# A minibinder for a Pseudomonas N-acetyltransferase domain-containing protein

Our target is an N-acetyltransferase domain-containing protein from Pseudomonas.

Target sequence: MLALHTEQLYFRTMVESDWPLFLRLHSEPQTMQFVFGEIAEEQIRKGFDHRLPAWTPQSEHWLCLVVVDKASEQELGVSGFRILSPGHAEVGTLLLPEFQGKGFGTESRRAIIDYAAAIGLESLESTVTDGNIASCKVLEKCGFVFERRVPHAYQIGDQWFDDLIYQLRLT

Starting minibinder: SEVELDPESEALMEYSLEQFPGAREAFDRLYARFNEEARAALAENPDDSEALERLRQRYTRLLEDIHFDYLQRRAARANR

Here is the predicted structure of the unmutated complex.
Amino acid sequence: MLALHTEQLYFRTMVESDWPLFLRLHSEPQTMQFVFGEIAEEQIRKGFDHRLPAWTPQSEHWLCLVVVDKASEQELGVSGFRILSPGHAEVGTLLLPEFQGKGFGTESRRAIIDYAAAIGLESLESTVTDGNIASCKVLEKCGFVFERRVPHAYQIGDQWFDDLIYQLRLT
Amino acid sequence: SEVELDPESEALMEYSLEQFPGAREAFDRLYARFNEEARAALAENPDDSEALERLRQRYTRLLEDIHFDYLQRRAARANR
Repeated sequence: MLALHTEQLYFRTMVESDWPLFLRLHSEPQTMQFVFGEIAEEQIRKGFDHRLPAWTPQSEHWLCLVVVDKASEQELGVSGFRILSPGHAEVGTLLLPEFQGKGFGTESRRAIIDYAAAIGLESLESTVTDGNIASCKVLEKCGFVFERRVPHAYQIGDQWFDDLIYQLRLT
Repeated sequence: SEVELDPESEALMEYSLEQFPGAREAFDRLYARFNEEARAALAENPDDSEALERLRQRYTRLLEDIHFDYLQRRAARANR
């Protein structure tokens, strides 16, 4: 079992019994009001199943850790990374709506960065949609630097959105 | 000379790129890696269909993960 902690949080590997949490993270009703924004449960299940195998630094699948509040034992969401090439990973964090905007995202990302450095990764990247100012600020607080824009990354209705790629050197 | 993924995986990649043009670079790199490994496997043993099928299954899962990453990002944006 992975032993990763911060002041308020601890992290554990995701297991089969975490399916309700993973499903809720990807299908939260109060925020899923657009047809284009919904993810079919079959797709969510596939994503969940792909994250269940034991992870090692040689794995190609996401390291997916459940983020837990020490004080309440509530599961706040998931955080982790996927190795994209030798020494380089993409990081991601997804929190339940009620735990967003409270500093948990920044604290989680710092812990994941520290773990990535400890296992010898040399660099990280993170993708945010252009216009997501809050997420950009979290990345900047964690030392990420804007690298490039990917125009027309995806569409919602008739509106196109660009992706912003941020980089962090660990060495 | 190119080795293809199974038809369902090829169709998913095409569908995903229609929805997520931003995924182009990731899919191109994935497909290039698949072909490199598939050609190596065929060169070692041209008749080893099981080895090729295992490669297809592995790369199909990686392709599905790229697609899911974009689904997550679009869903997160649509819900803001």

Every structure and every effect on binding described here is computed, and none has been measured.

## Along the binder's third helix

We begin with p.Ala76Gln, near the end of the binder's third helix, which is predicted to boost binding. Alanine has no lasting contact with the target, whereas glutamine reaches the target's Leu94. The extra length may help by covering some of that nonpolar side chain. This variant becomes our template, the best design so far and the basis for further mutations.

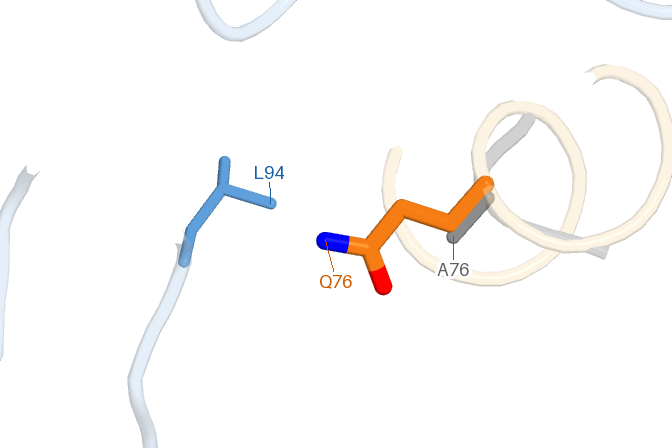
The site of p.Ala76Gln beside target Leu94, with the old side chain in gray, the new one in orange and the target in blue. These views use one predicted model apiece and draw its polar contacts as dashes; the text follows the consensus of the predictions, so the two can differ.

Next, p.Asp65Glu and p.Arg74Asn, in the same helix, are together strongly disfavored by the calculation. Position 65 gives up hydrogen bonding and packing with the target's His50 for a salt bridge to Arg51 and contact with Trp62. The shorter Asn74 still touches target Ile156 but loses Tyr154, and the binder's Glu64 slips off target Lys46 and His50. Either mutation could be responsible, and we keep neither.

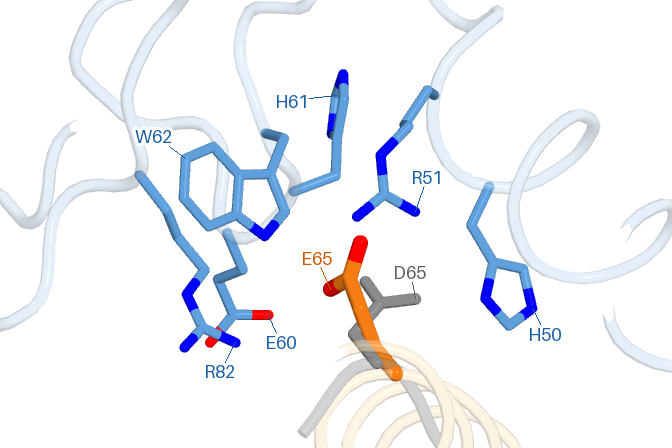
The p.Asp65Glu mutation with target His50, Arg51 and Trp62.

Back near the helix end, p.Ala75His is predicted to stabilize the complex. Alanine touches only the target's Ile39. Histidine keeps that contact, extends to His26 and Ser27, and hydrogen-bonds to the backbone of Gly37, while the binder's Arg74 gains a hydrogen bond to the backbone of target Phe36. A polar ring plausibly suits this partly polar patch, and His75 joins the template.

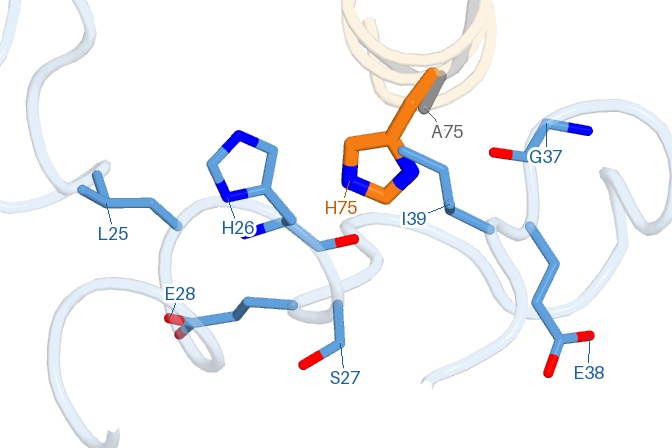
The p.Ala75His mutation among target His26, Ser27, Gly37 and Ile39.

With p.Leu62Ile and p.Leu71Tyr, both in the third helix, predicted binding is greatly diminished. Position 62 rests against the target's Glu60 either way. But where Leu71 lies on target Ile39 and Gln43, tyrosine meets Val35 instead. The whole binder shifts, and its Gln72 loses a hydrogen bond to target His26. We can suspect the bulkier ring, although it is not tested alone. The template stands.

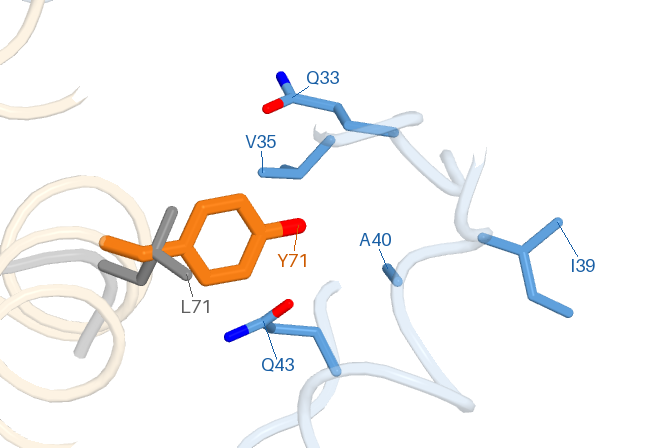
The p.Leu71Tyr mutation with target Val35, Ile39 and Gln43.

Midway along the helix, p.Phe68Met is predicted to destabilize the complex severely. Phenylalanine nestles among the target's Phe22, His26, Gln43, Ile44, Gly47 and Arg51. Methionine holds on to His26 and Ile44 and picks up Ile39, but lets the rest go, and the binder's Gln72 again loses its hydrogen bond. A slim, flexible chain seems a poor substitute for a flat ring in this pocket, so Phe68 stays.

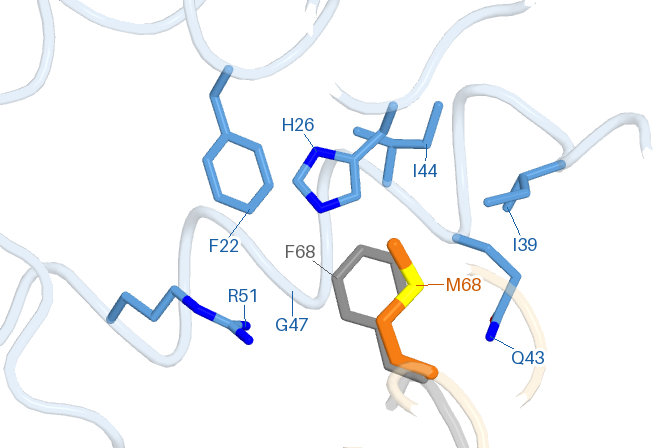
The p.Phe68Met mutation in the pocket around target Phe22, His26, Ile44 and Arg51.

One residue along, p.Asp69Glu leaves predicted binding essentially unchanged. Both acids form a salt bridge with the target's Arg82, pack and hydrogen-bond with Trp62, and sit near the like-charged Glu90. Glutamate loses aspartate's bridge to target Arg51, and the binder's Glu64 loses a hydrogen bond to target His50. Apparently either length of acid will do. We keep Asp69 in the template.

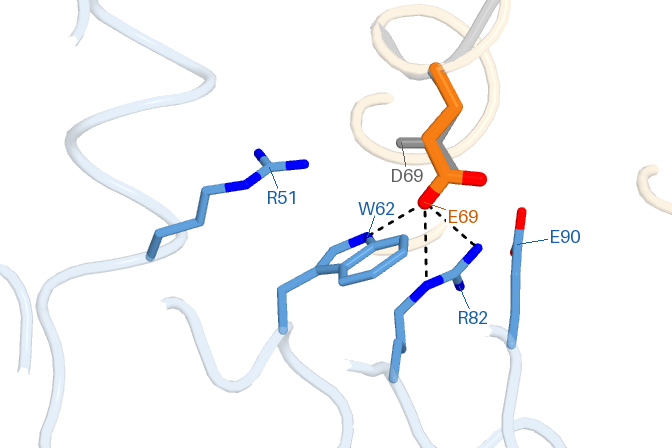
The p.Asp69Glu mutation with target Arg51, Trp62, Arg82 and Glu90.

## Around the target's Tyr154

Reversing a charge late in the third helix, p.Arg74Glu is heavily disfavored by the calculation. Arginine lies against the target's Tyr154 and Ile156 and hydrogen-bonds to the backbone of Phe36. Glutamate does none of this and touches only Gly37. It is shorter and cannot donate a hydrogen bond to a backbone carbonyl, which may explain why it abandons the site. Arg74 is retained.

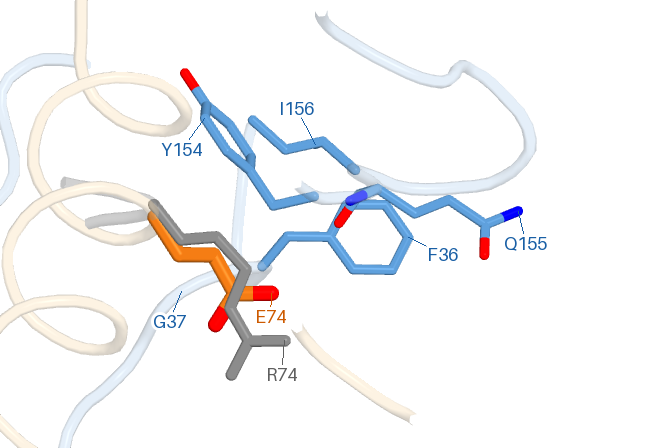
The p.Arg74Glu mutation with target Phe36, Gly37, Tyr154 and Ile156.

Pairing p.Glu25Asn, in the second helix, with p.Arg74Tyr is predicted to diminish binding sharply. Glu25 forms a salt bridge with the target's Arg148, which neutral asparagine only grazes. Tyr74 preserves the packing on target Tyr154 and Ile156 and leans on Phe36, but lacks the backbone hydrogen bond. The damage could come from either site, so we cannot price the salt bridge separately. Both mutations are set aside.

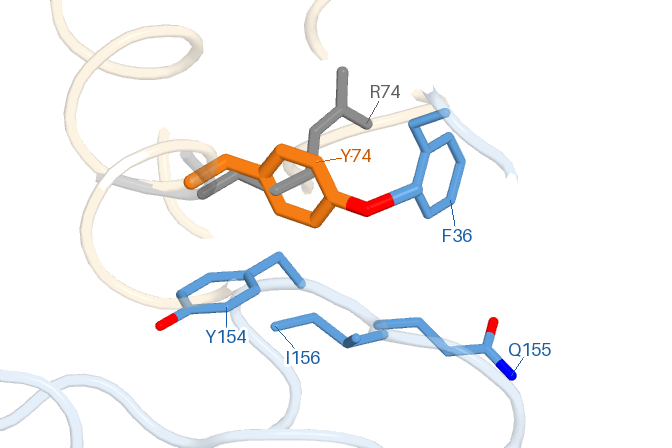
The p.Arg74Tyr mutation with target Phe36, Tyr154 and Ile156.

Near the end of the third helix, p.Gln76Ser makes little difference to the calculation. Serine scarcely reaches the target's Leu94, on which glutamine rests, and the binder's Asn79 loses touch with target Pro29. So covering Leu94 may not be the reason glutamine improves on alanine, and the contacts leave that gain unexplained. Gln76 remains.

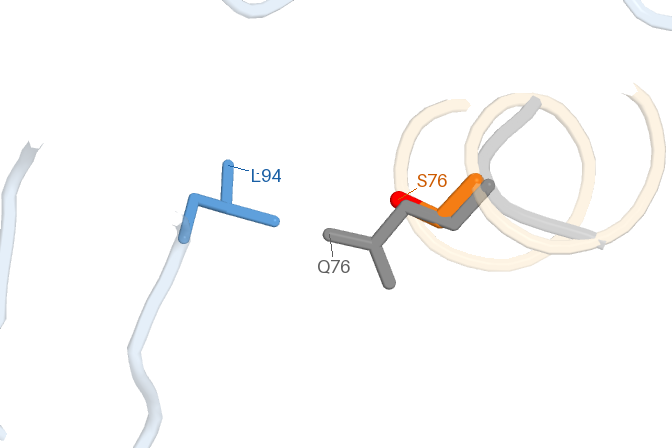
The p.Gln76Ser mutation beside target Leu94.

The third-helix pair p.Leu62Arg and p.Arg73Met is also about neutral for predicted binding. Arg62 adds a salt bridge to the existing contact with the target's Glu60. Met73 packs against target Thr127, Tyr154 and Asp163 as arginine does, but cannot form the salt bridge to Asp163. A gain may offset a loss, or neither bridge may matter much. The template is unchanged.

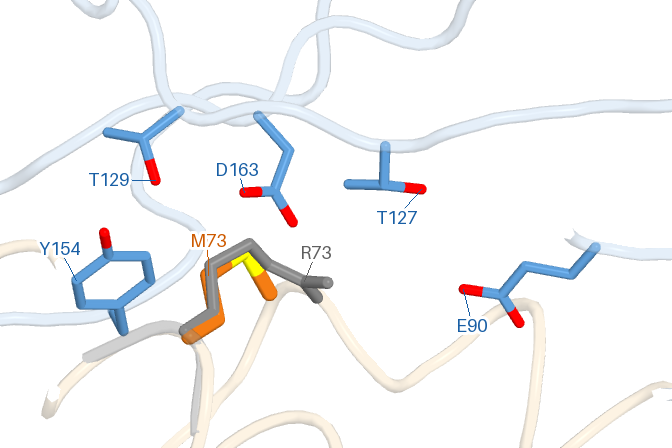
The p.Arg73Met mutation with target Thr127, Tyr154 and Asp163.

Now p.Asp69Glu returns with p.Arg77Ala, near the helix end, and the calculation favors the combination. Glu69 again keeps the target's Trp62 and Arg82 while losing Arg51. Arg77 spreads over target Tyr154, Ile156 and Phe161, whereas alanine touches just Tyr154.

Because Glu69 alone is neutral on this same template, the gain probably involves Ala77, by itself or in concert. Fewer contacts hardly explain an improvement, but alanine favors helices and may spare the cost of confining a long, charged side chain. Both mutations enter the template.

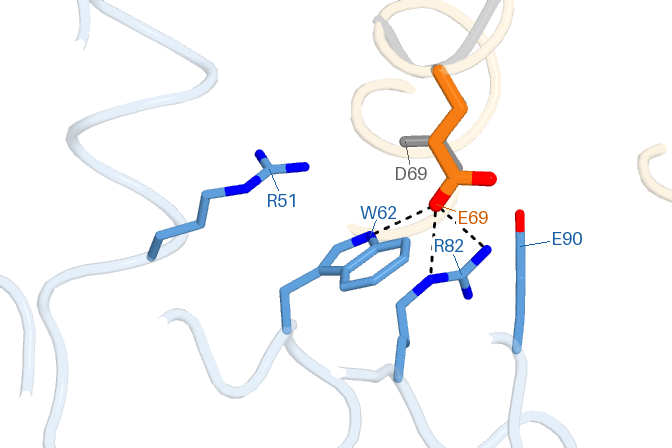
The p.Asp69Glu mutation, made here with p.Arg77Ala, near target Arg51, Trp62, Arg82 and Glu90.

## The target helix bearing Lys46 and His50

In the middle of the binder's third helix, p.Phe68Trp is predicted to be strongly destabilizing. Tryptophan keeps much of phenylalanine's packing and hydrogen-bonds to the backbone of the target's Gln43, but loses Ile44. Next door, the binder's Glu69 switches its salt bridge from target Arg82 to Arg51. Since methionine also fares badly, the pocket seems to select for phenylalanine's particular size and shape. We keep Phe68.

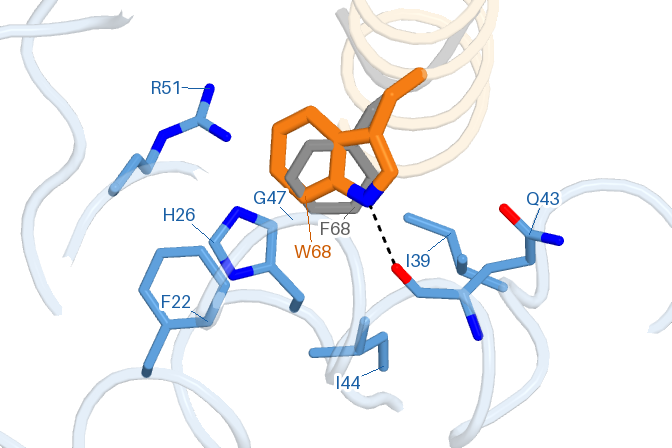
The p.Phe68Trp mutation among target Phe22, His26, Gln43, Ile44 and Arg51.

One helical turn earlier, p.Glu64Ile causes a large drop in predicted binding. Glutamate packs against the target's Lys46 and His50, with a salt bridge to the lysine and a hydrogen bond to the histidine. Isoleucine retains only the packing on His50. A branched hydrocarbon seems ill suited to these polar neighbors, and Glu64 stays.

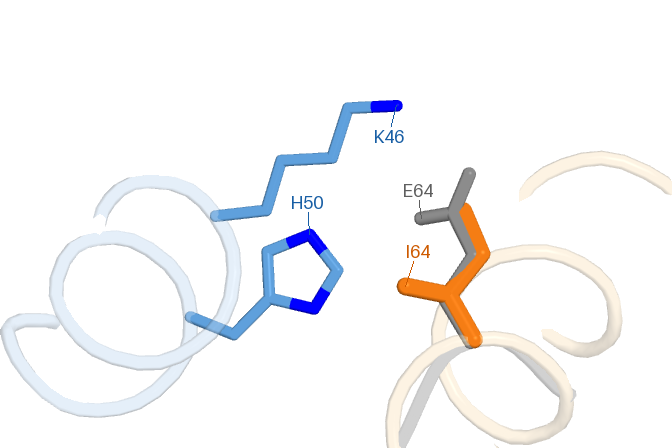
The p.Glu64Ile mutation with target Lys46 and His50.

At the same position, p.Glu64Gln is disfavored too, though less severely. Glutamine has nearly glutamate's shape and still packs on the target's Lys46 and His50, but the salt bridge and hydrogen bond are gone. Earlier variants lose that hydrogen bond at no evident cost, so the negative charge is the likelier asset. The template keeps its glutamate.

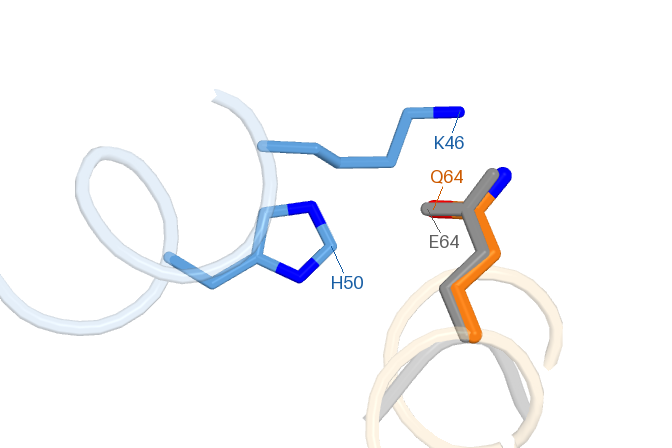
The p.Glu64Gln mutation with target Lys46 and His50.

## Around the rim of the interface

Together, p.Ala26Tyr in the second helix and p.Arg74Met in the third are predicted to diminish binding. Ala26 has no stable partner, while tyrosine hydrogen-bonds to the target's Thr127. Met74 keeps arginine's packing on target Tyr154 and Ile156 and adds Gly37. The binder's Arg73 loses its packing on target Asp163, but the contacts do not clearly explain the decline or assign it to one mutation. Neither is kept.

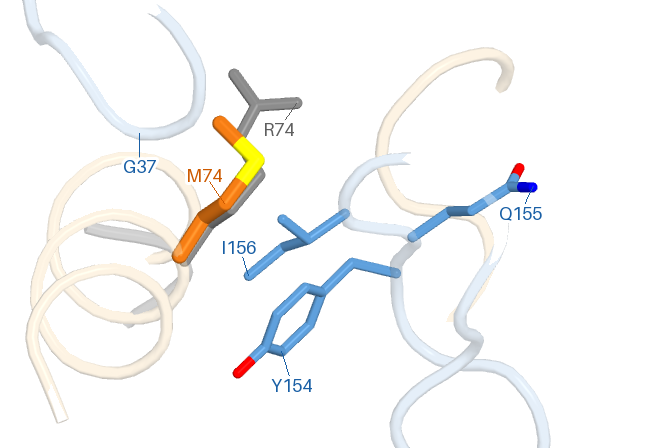
The p.Arg74Met mutation with target Gly37, Tyr154 and Ile156.

In the loop before the second helix, p.Phe20Leu is predicted to destabilize the complex. Both side chains touch the target's Tyr154, although with leucine present the binder's Ala77 no longer does. Perhaps an aromatic ring fits that tyrosine better and helps hold the surrounding packing together. Phe20 remains in place.

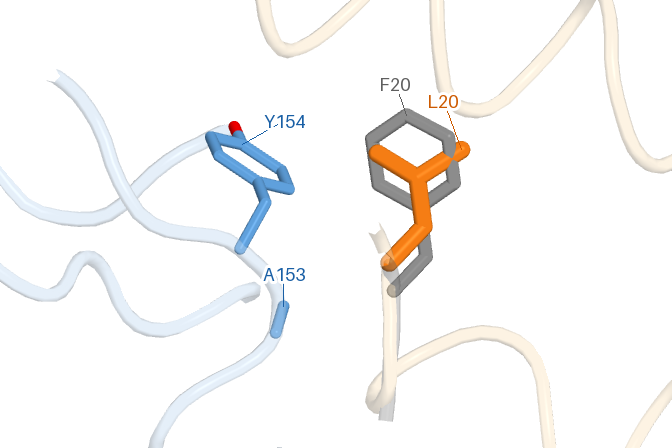
The p.Phe20Leu mutation beside target Ala153 and Tyr154.

The calculation strongly disfavors p.Glu64Lys combined with p.Gln76Glu, both in the third helix. It finds no reliable arrangement of the complex, so we cannot say what replaces Glu64's contacts with target Lys46 and His50, or Gln76's with Leu94. Lysine facing lysine should be repulsive, consistent with the other mutations at 64, but Glu76 may also contribute. We discard the pair.

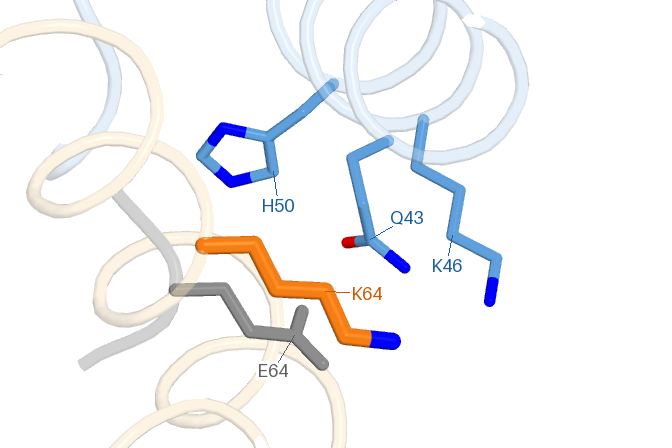
The site of p.Glu64Lys near target Gln43, Lys46 and His50, in an uncertain pose.

Reverting a residue near the helix end with p.His75Ala leaves predicted binding about level. Alanine loses the target's His26, Ser27 and Gly37 and keeps Ile39. Meanwhile, the binder's Phe68 regains target Ile39, and its Ala78 and Asn79 form hydrogen bonds with target Thr31 and Glu28, respectively, which may compensate. His75 stays, but its earlier advantage seems to depend on the surrounding sequence.

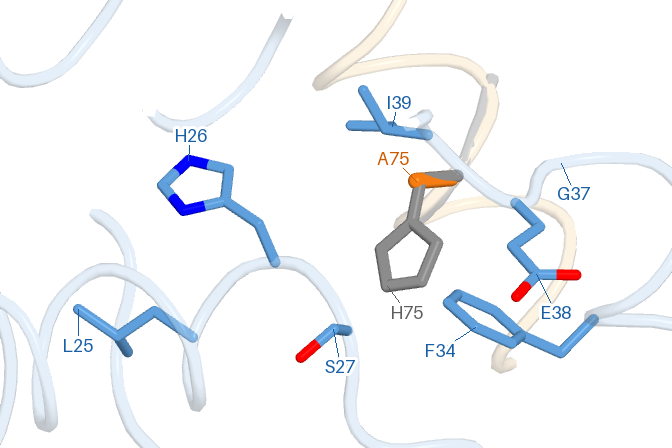
The p.His75Ala mutation among target His26, Ser27, Gly37 and Ile39.

## What the target asks of a binder

The best design overall carries p.Asp69Glu, p.Ala75His, p.Gln76 from p.Ala76Gln, and p.Arg77Ala. It has a confidently modelled interface and is strongly favored over the starting design by the calculation.

Final sequence: SEVELDPESEALMEYSLEQFPGAREAFDRLYARFNEEARAALAENPDDSEALERLRQRYTRLLEDIHFEYLQRRHQAANR

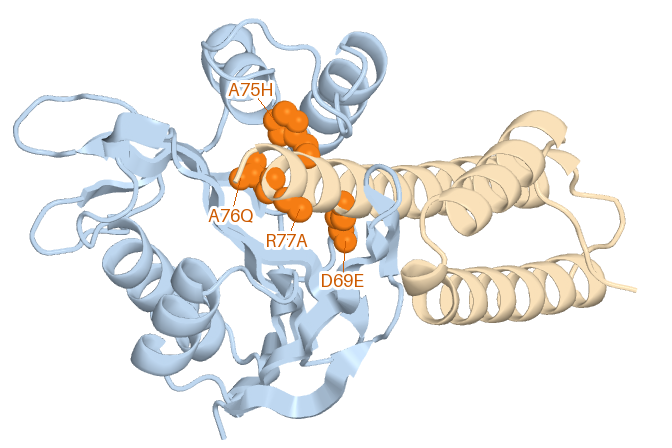
The whole final complex, with the target in pale blue, the binder in pale orange and the side chains that differ from the start as orange spheres.

The predictions favor an interface carried mainly by the binder's third helix. They call for phenylalanine at 68, in the pocket by the target's Phe22 and Ile44, and a negative charge at 64, facing target Lys46 and His50. Around target Tyr154, they prefer phenylalanine at 20 and arginine at 74, although only the glutamate replacement at 74 is tested alone. Leu71 and the Asp65 and Glu25 contacts look worth preserving, with the caution that these residues change only in pairs.

Elsewhere the calculation allows more freedom: either acid at 69, histidine or alanine at 75 in the final context, and glutamine or serine at 76. Alanine is favored at 77, at least alongside Glu69. What the predictions warn against is resizing the side chain at 68, removing the charge at 64, placing an acid at 74, and probably adding bulk at 71.